# Minibinder design against a 2Fe-2S iron-sulfur cluster-binding protein from Pseudonocardia

Target sequence: MERSRMAGRIRVLPSGVTFHVADDESVFAAATRQGVRWPSVCQGDCECGVCYMVVEDGADRLNPRSRQEADRLALGLKANEPRARLACRTHLHGDVTVTRRGVRAHG

Starting binder sequence: NIKKFFKKNKKIIKRYLEKLIIKEAKFSRKDEIEYMDEVLKKSIGLKNLKVEGVMKFKNKYIFEISVEDDGKNYVVILVFNEKTKELKQYIWED

Here is the predicted structure of the unmutated complex.
């Protein structure tokens, strides 16, 4: 199945930080590229689950959640939150709004 | 200040982290997060913190704690390595 190429803007609450996520990059990778700090303990290790975010708006504008992402979320820091996604595995197909404490522009 | 506080309570934090290892399957439930929040507040002696989540990843137990200190908010990640018994602390300003 062809996926449309995507770019999008993500707004992160409560900080209000906004940044663009380009084609073929995850939210976490885009944050790193643009000097946006995102809580992590493994330098972008997508396996650990610390790089979560809670999707407030735009869930239908995200890549599908893989089984591996779903399994890690079920055992992650926000396991009781069905709106949780891993920023290191999430790509945008449009604009979205998420909640993640501790996210700040180059600080 | 936050660093100083966690250094003072390192033994207590380590003790509670070790207790949590045996409850791996239950860490994702809301009731157990609330229980751990109460236990951590009592052991640290601060009322301005909240356990936001707990998880296990490989040989590590990971805790996310939100902390308010002197008008500023922080996200603190505690990582306990169950193999080496080492505790690491990571802090992000909110």
């Amino acid at each position: 199945m062809e996926r449309s190429r995507m770019a999008g803007r993500i707004r992160v609450l409560p900080s209000g930080v906004t940044f663009h996520v380009a084609d073929d990059e995850s939210v976490f990778a885009a944050a790193t590229r643009q000097g946006v700090r995102w809580p992590s303990v493994c330098q972008g290790d997508c396996e650990c689950g610390v790089c979560y975010m809670v999707v407030e708006d735009g869930a239908d504008r995200l890549n599908p959640r893989s089984r591996q992402e779903a399994d890690r979320l079920a055992l992650g820091l926000k396991a009781n939150e069905p709106r949780a996604r891993l920023a290191c595995r999430t790509h945008l197909h449009g604009d979205v709004t998420v909640t993640r404490r501790g996210v700040r522009a180059h600080g | 200040n936050i660093k100083k506080f966690f250094k003072k309570n390192k033994k207590i934090i380590k003790r509670y982290l070790e207790k949590l290892i045996i409850k791996e399957a239950k860490f994702s439930r809301k009731d157990e997060i609330e229980y751990m929040d109460e236990v951590l507040k009592k052991s640290i002696g601060l009322k301005n913190l909240k356990v936001e989540g707990v998880m296990k990843f490989k040989n590590k137990y990971i805790f996310e704690i939100s902390v308010e200190d002197d008008g500023k908010n922080y996200v603190v990640i505690l990582v306990f390595n169950e193999k080496t018994k080492e505790l690491k602390q990571y802090i992000w300003e909110d």

All structures and binding outcomes here are computed predictions, not measurements.

## The binder's sheet and C-terminal tip

Q: How does the starting design respond to the binder mutations F57Y/E64D?

A: It ranks about the same, so neither is kept. Tyr57 on strand 1 adds a hydrogen bond to target Asp45. On strand 2, the shorter Asp64 still hydrogen-bonds to target Tyr52 but loses Glu64's salt bridge with Arg100. The effects may cancel.

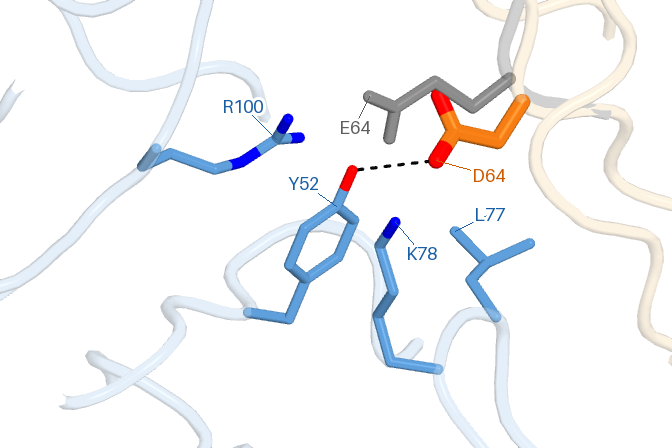
E64D is shown with the old side chain in gray, the new in orange, and target Tyr52, Leu77 and Arg100 in blue. Dashes in these pictures mark polar contacts in a single prediction; the text follows the consensus of the predictions, so the two can differ.

Q: What does L17F/W92F do?

A: This candidate ranks higher and becomes the working design. On strand 4, Phe92 keeps tryptophan's contacts with target Pro39 and Gly102 and trades Ser40 for Arg37. The smaller ring may fit this loop better, though Phe17, in helix 1 with no lasting target contact, could also contribute.

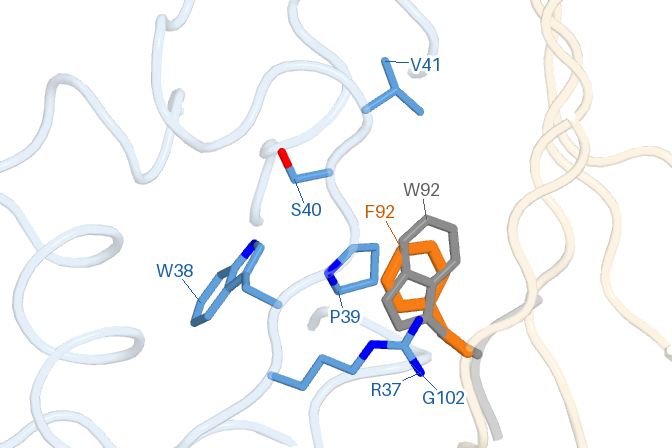
W92F is shown beside the target loop from Arg37 to Val41, and Gly102.

Q: How does I77M/D94E compare?

A: It ranks level and is set aside. Met77 on strand 3 reaches target Val50 as well as Val41. At the tip, Glu94 preserves the salt bridge to target Arg101 but loses a backbone hydrogen bond to Arg104.

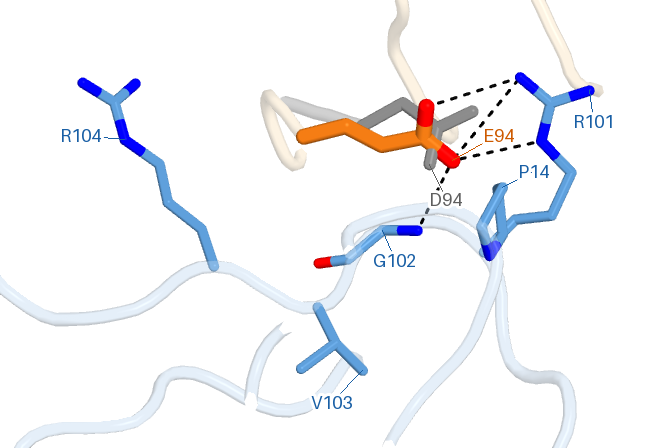
D94E is shown with target Arg101, Gly102 and Arg104.

Q: What follows from G53P/E93L?

A: A large predicted loss. Pro53 presses on target Leu77, which glycine only grazed, and Leu93 lies against target Arg104 as glutamate did. Proline may distort strand 1, and leucine offers arginine no polar partner, but neither effect is isolated.

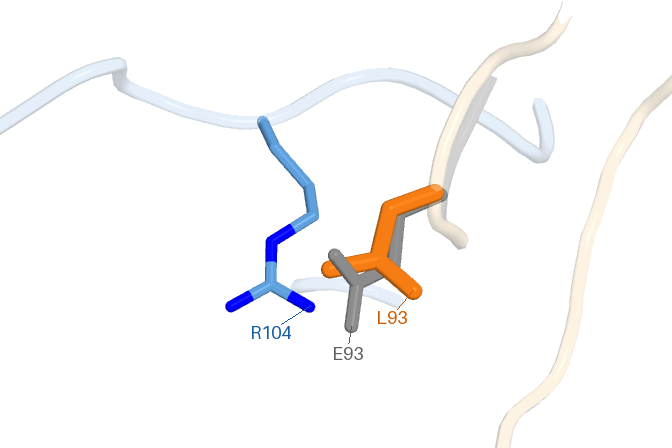
E93L is shown next to target Arg104.

## Around target Cys48, Val50 and Arg104

Q: Where does S43I/F57L rank?

A: Lower than the working design. Leu57 retains phenylalanine's contacts with target Glu47, Cys48 and Arg72, and position 43 in helix 2 has no stable target contact either way. The contacts do not explain the drop.

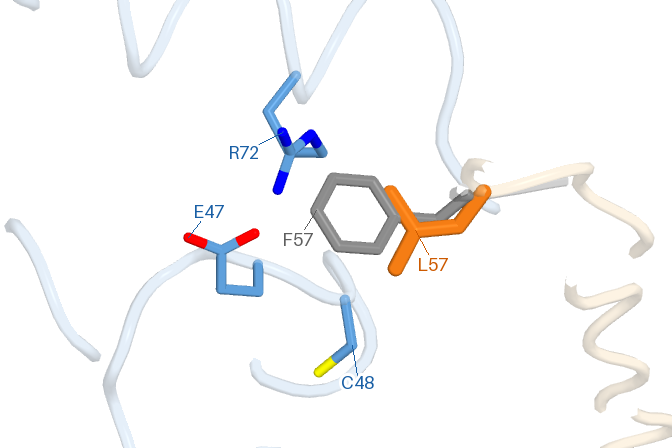
F57L is shown with target Glu47, Cys48 and Arg72.

Q: How does I62E/I77L fare?

A: It ranks far lower. Ile62 on strand 2 rested against target Val50, which glutamate only brushes. Leu77 shifts from target Val41 to Val50, and binder Phe57 loses target Cys48. A charge probably suits this nonpolar patch poorly, though the leucine may share the blame.

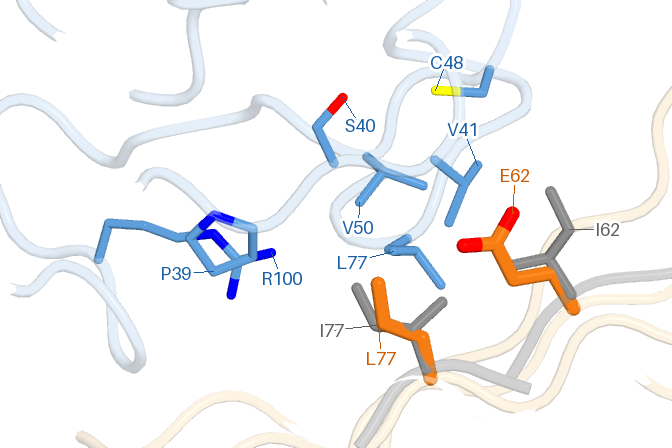
I62E and I77L are shown near target Val41, Cys48 and Val50.

Q: What happens with F57I/E93D?

A: The ranking hardly moves, and the working design stays. Ile57 only skims the target residues that phenylalanine covered, while Asp93 remains against target Arg104. A ring at position 57 therefore seems dispensable here.

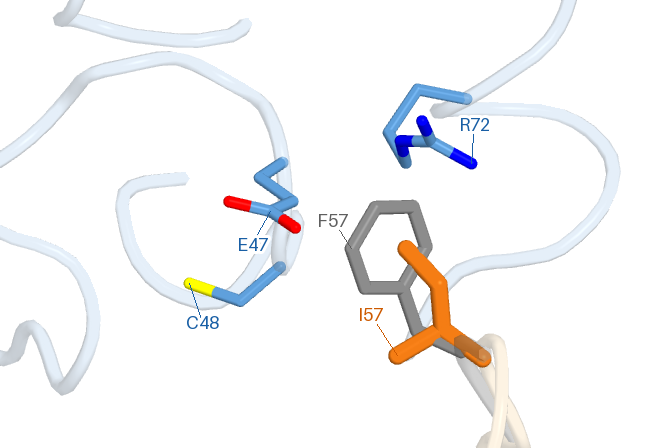
F57I is shown facing target Glu47, Cys48 and Arg72.

Q: What is the effect of I91K/D94K?

A: The predicted loss is large. Lys94 meets target Pro14, giving up aspartate's salt bridge to Arg101 and hydrogen bonds to Gly102 and Arg104. These arginines probably repel it. Position 91 on strand 4 only grazes target Arg37, before and after.

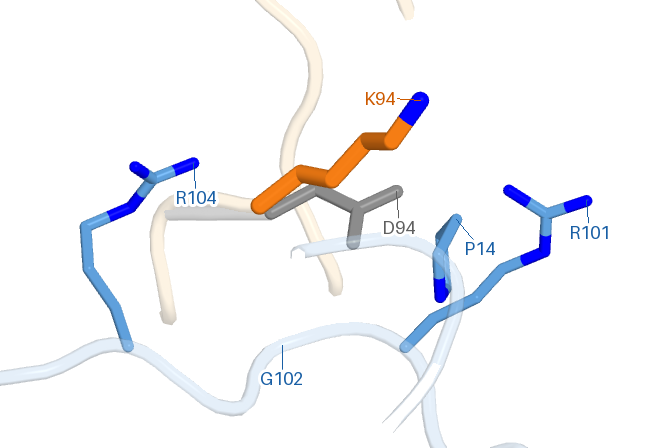
D94K is shown with target Pro14, Arg101, Gly102 and Arg104.

Q: How does M55E/K58E rank?

A: About even, so it is not carried forward. Glu55 on strand 1 keeps methionine's contacts with target Cys48, Gly76 and Leu77 and adds a hydrogen bond to the Gly49 backbone. That may offset losing the salt bridge from binder loop residue Lys58 to target Glu47.

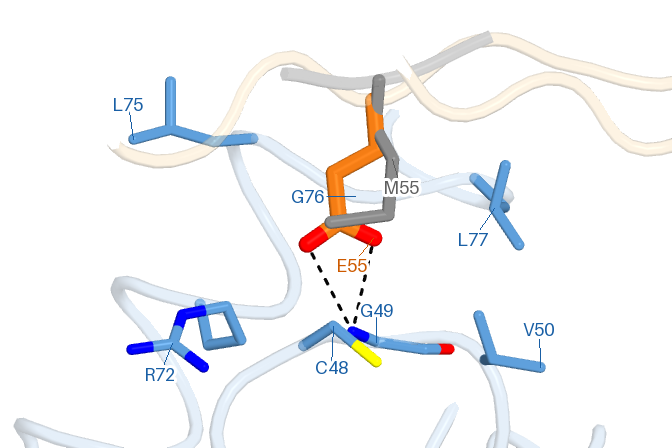
M55E is shown among target Cys48, Gly49, Gly76 and Leu77.

## Target Tyr52 and the Pro39 loop

Q: What comes of F57A/E64R?

A: The candidate ranks far lower, and its placement on the target is uncertain. Alanine removes the ring that lay on target Glu47 and Cys48. Arginine replaces the acid that bonded to target Tyr52 and Arg100, plausibly turning attraction into repulsion.

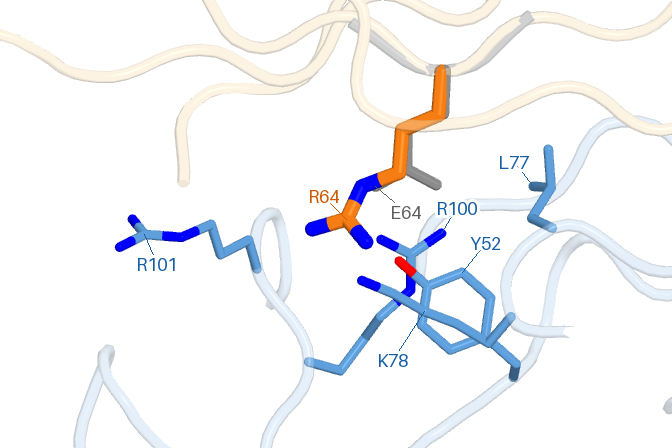
E64R is laid onto the earlier design's pose, beside target Tyr52, Leu77 and Arg100.

Q: Where does F57K/F92D land?

A: Far lower than the working design. Lys57 hydrogen-bonds to the backbone of target Glu47 but brings a like charge close to Arg72. Asp92 forms a salt bridge with target Arg37 while abandoning Pro39 and Gly102. The new polar bonds apparently cannot cover those costs.

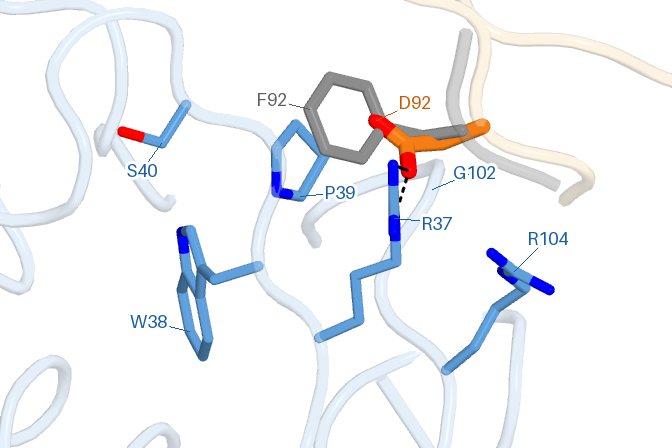
F92D is shown with target Arg37, Pro39 and Gly102.

Q: How does R29N/E64G compare?

A: It brings a large predicted loss. Asn29 in helix 2 drops arginine's hydrogen bond to the backbone of target Gly76. Gly64 has no side chain to engage target Tyr52 or Arg100 and may also loosen its strand. Either mutation could contribute.

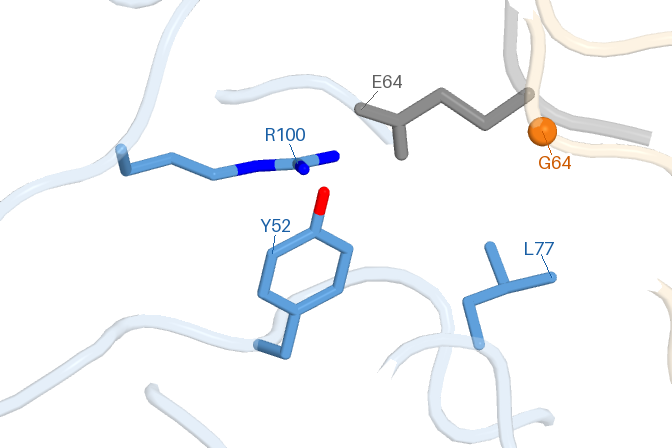
E64G is shown opposite target Tyr52, Leu77 and Arg100.

## From target Val41 to the strand and loop around Arg101

Q: What does V75E/V79W do?

A: It ranks lower. On strand 3, Glu75 keeps valine's contacts with target Arg101 and Gly102 and adds a salt bridge to Arg101, while Trp79 still meets target Val41. The contacts give no clear cause; losing two strand-favoring valines may matter.

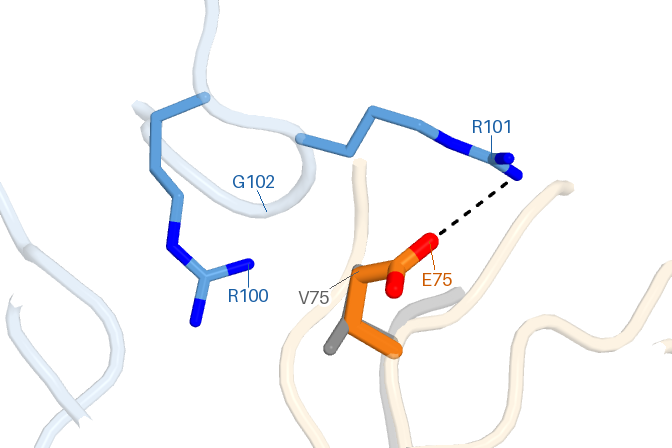
V75E is shown with target Arg100, Arg101 and Gly102.

Q: How does R29W/F92T fare?

A: This pair ranks far lower. Trp29 loses the hydrogen bond to target Gly76. Thr92 keeps target Gly102 but not Arg37 or Pro39, and binder Ile77 leaves target Val41. Threonine may be too small to cover the loop, though its share of the loss is unknown.

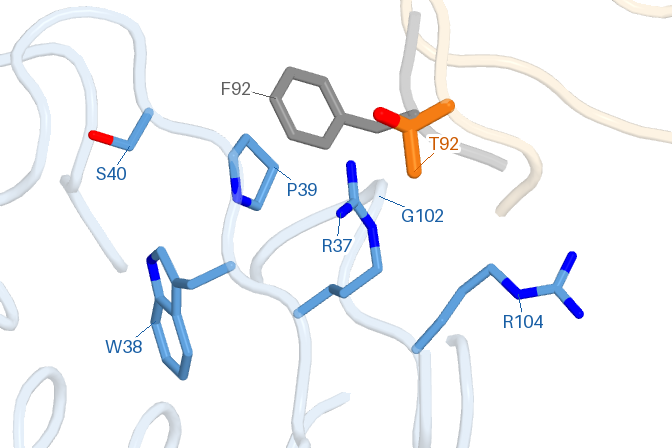
F92T is shown beside target Arg37, Pro39 and Gly102.

Q: What follows from S66W/E93Q?

A: A predicted gain, making this the working design. On strand 2, Trp66 lies against target Arg101, where serine had no lasting contact. Gln93 stays on target Arg104 and adds a hydrogen bond, and binder Glu52 gains a salt bridge with target Lys78. Aromatic rings pair well with arginine, but either mutation could be responsible.

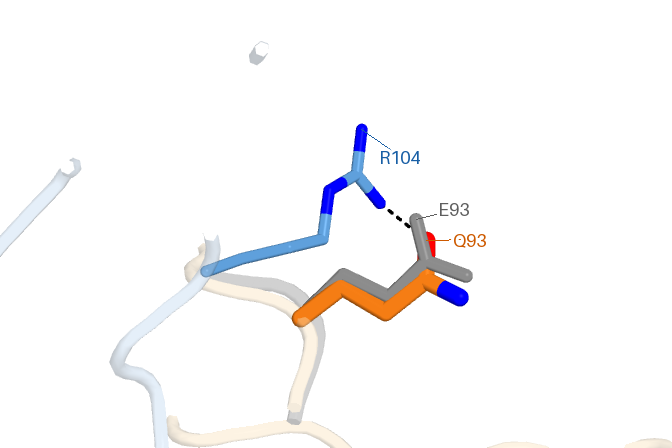
E93Q is shown alongside target Arg104.

Q: Where does G53K/E64A rank?

A: Far lower, with no reliable placement on the target. Alanine cannot make Glu64's bonds to target Tyr52 and Arg100, and lysine may crowd target Leu77. Both explanations are inferred from the working design's structure.

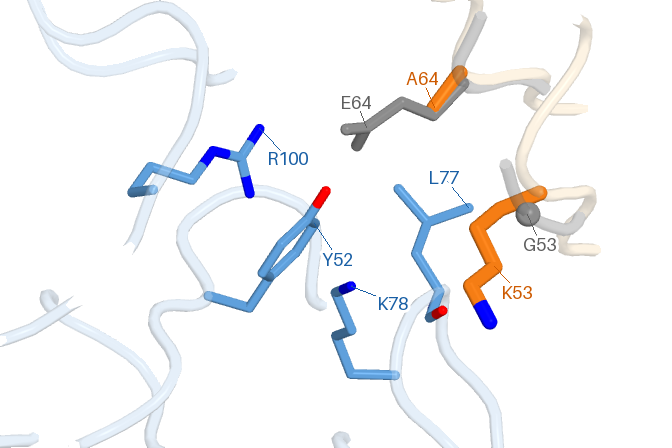
G53K and E64A are shown with target Tyr52, Leu77, Lys78 and Arg100.

Q: What is the effect of F57L/F92D?

A: The result is a predicted loss. Leu57 holds target Cys48 but releases Glu47. Asp92 forms a salt bridge with target Arg37 and keeps Pro39 and Gly102, yet loses Trp38 and Ser40. Binder Gln93 also stops packing against target Arg104. Again, an acid seems a poor substitute for the ring at position 92.

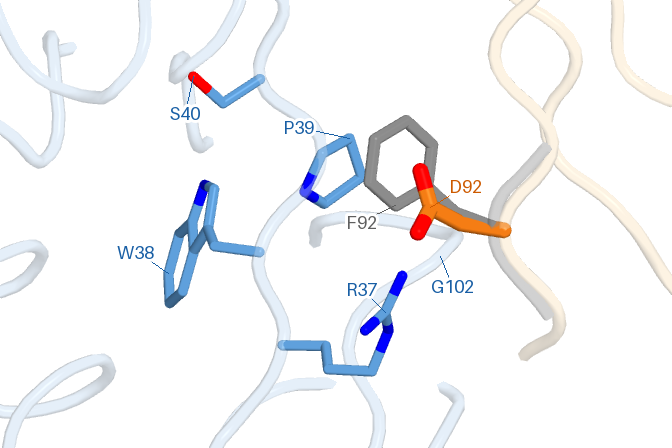
F92D is shown with target Arg37 through Ser40, and Gly102.

## What this target wants from a binder

The best design carries L17F/S66W/W92F/E93Q. It ranks far higher than the start, and its interface is predicted with confidence.

Final sequence: NIKKFFKKNKKIIKRYFEKLIIKEAKFSRKDEIEYMDEVLKKSIGLKNLKVEGVMKFKNKYIFEIWVEDDGKNYVVILVFNEKTKELKQYIFQD

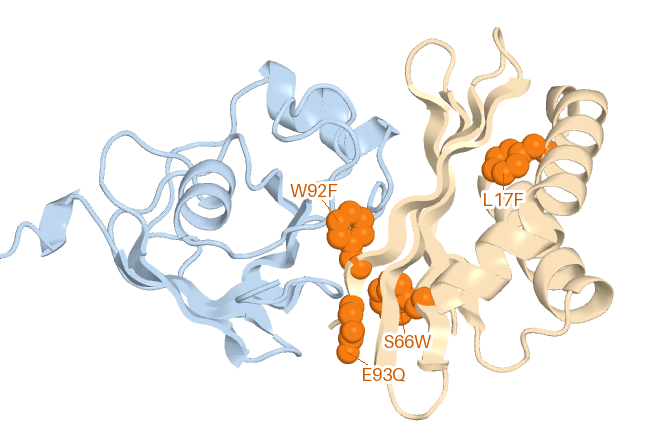
The final complex is shown with the target in pale blue, the binder in pale orange, and side chains that differ from the start as orange spheres.

The predictions favor a binder sheet with a nonpolar center, where Ile77, Val79 and Tyr90 cover target Val41 and Ile77 also reaches target Val50. Beside it, they favor an aromatic ring at binder position 92, spanning the target's Pro39 loop and Gly102.

Around that center, they favor acids at binder positions 64 and 94, the first facing target Tyr52 and Arg100 and the second target Arg101. Binder Trp66 and Gln93, favored as a pair, engage target Arg101 and Arg104. Binder positions 55 and 57, near target Leu77 and Cys48, tolerate some substitutions.

Because mutations came in pairs, the cautions are inferences. In the binder, the predictions disfavor a charge at 62, loss of the acid at 64 or 94, a small polar residue at 92, and replacement of Gly53 or Arg29. An added salt bridge does not guarantee a predicted gain, especially when it displaces packing.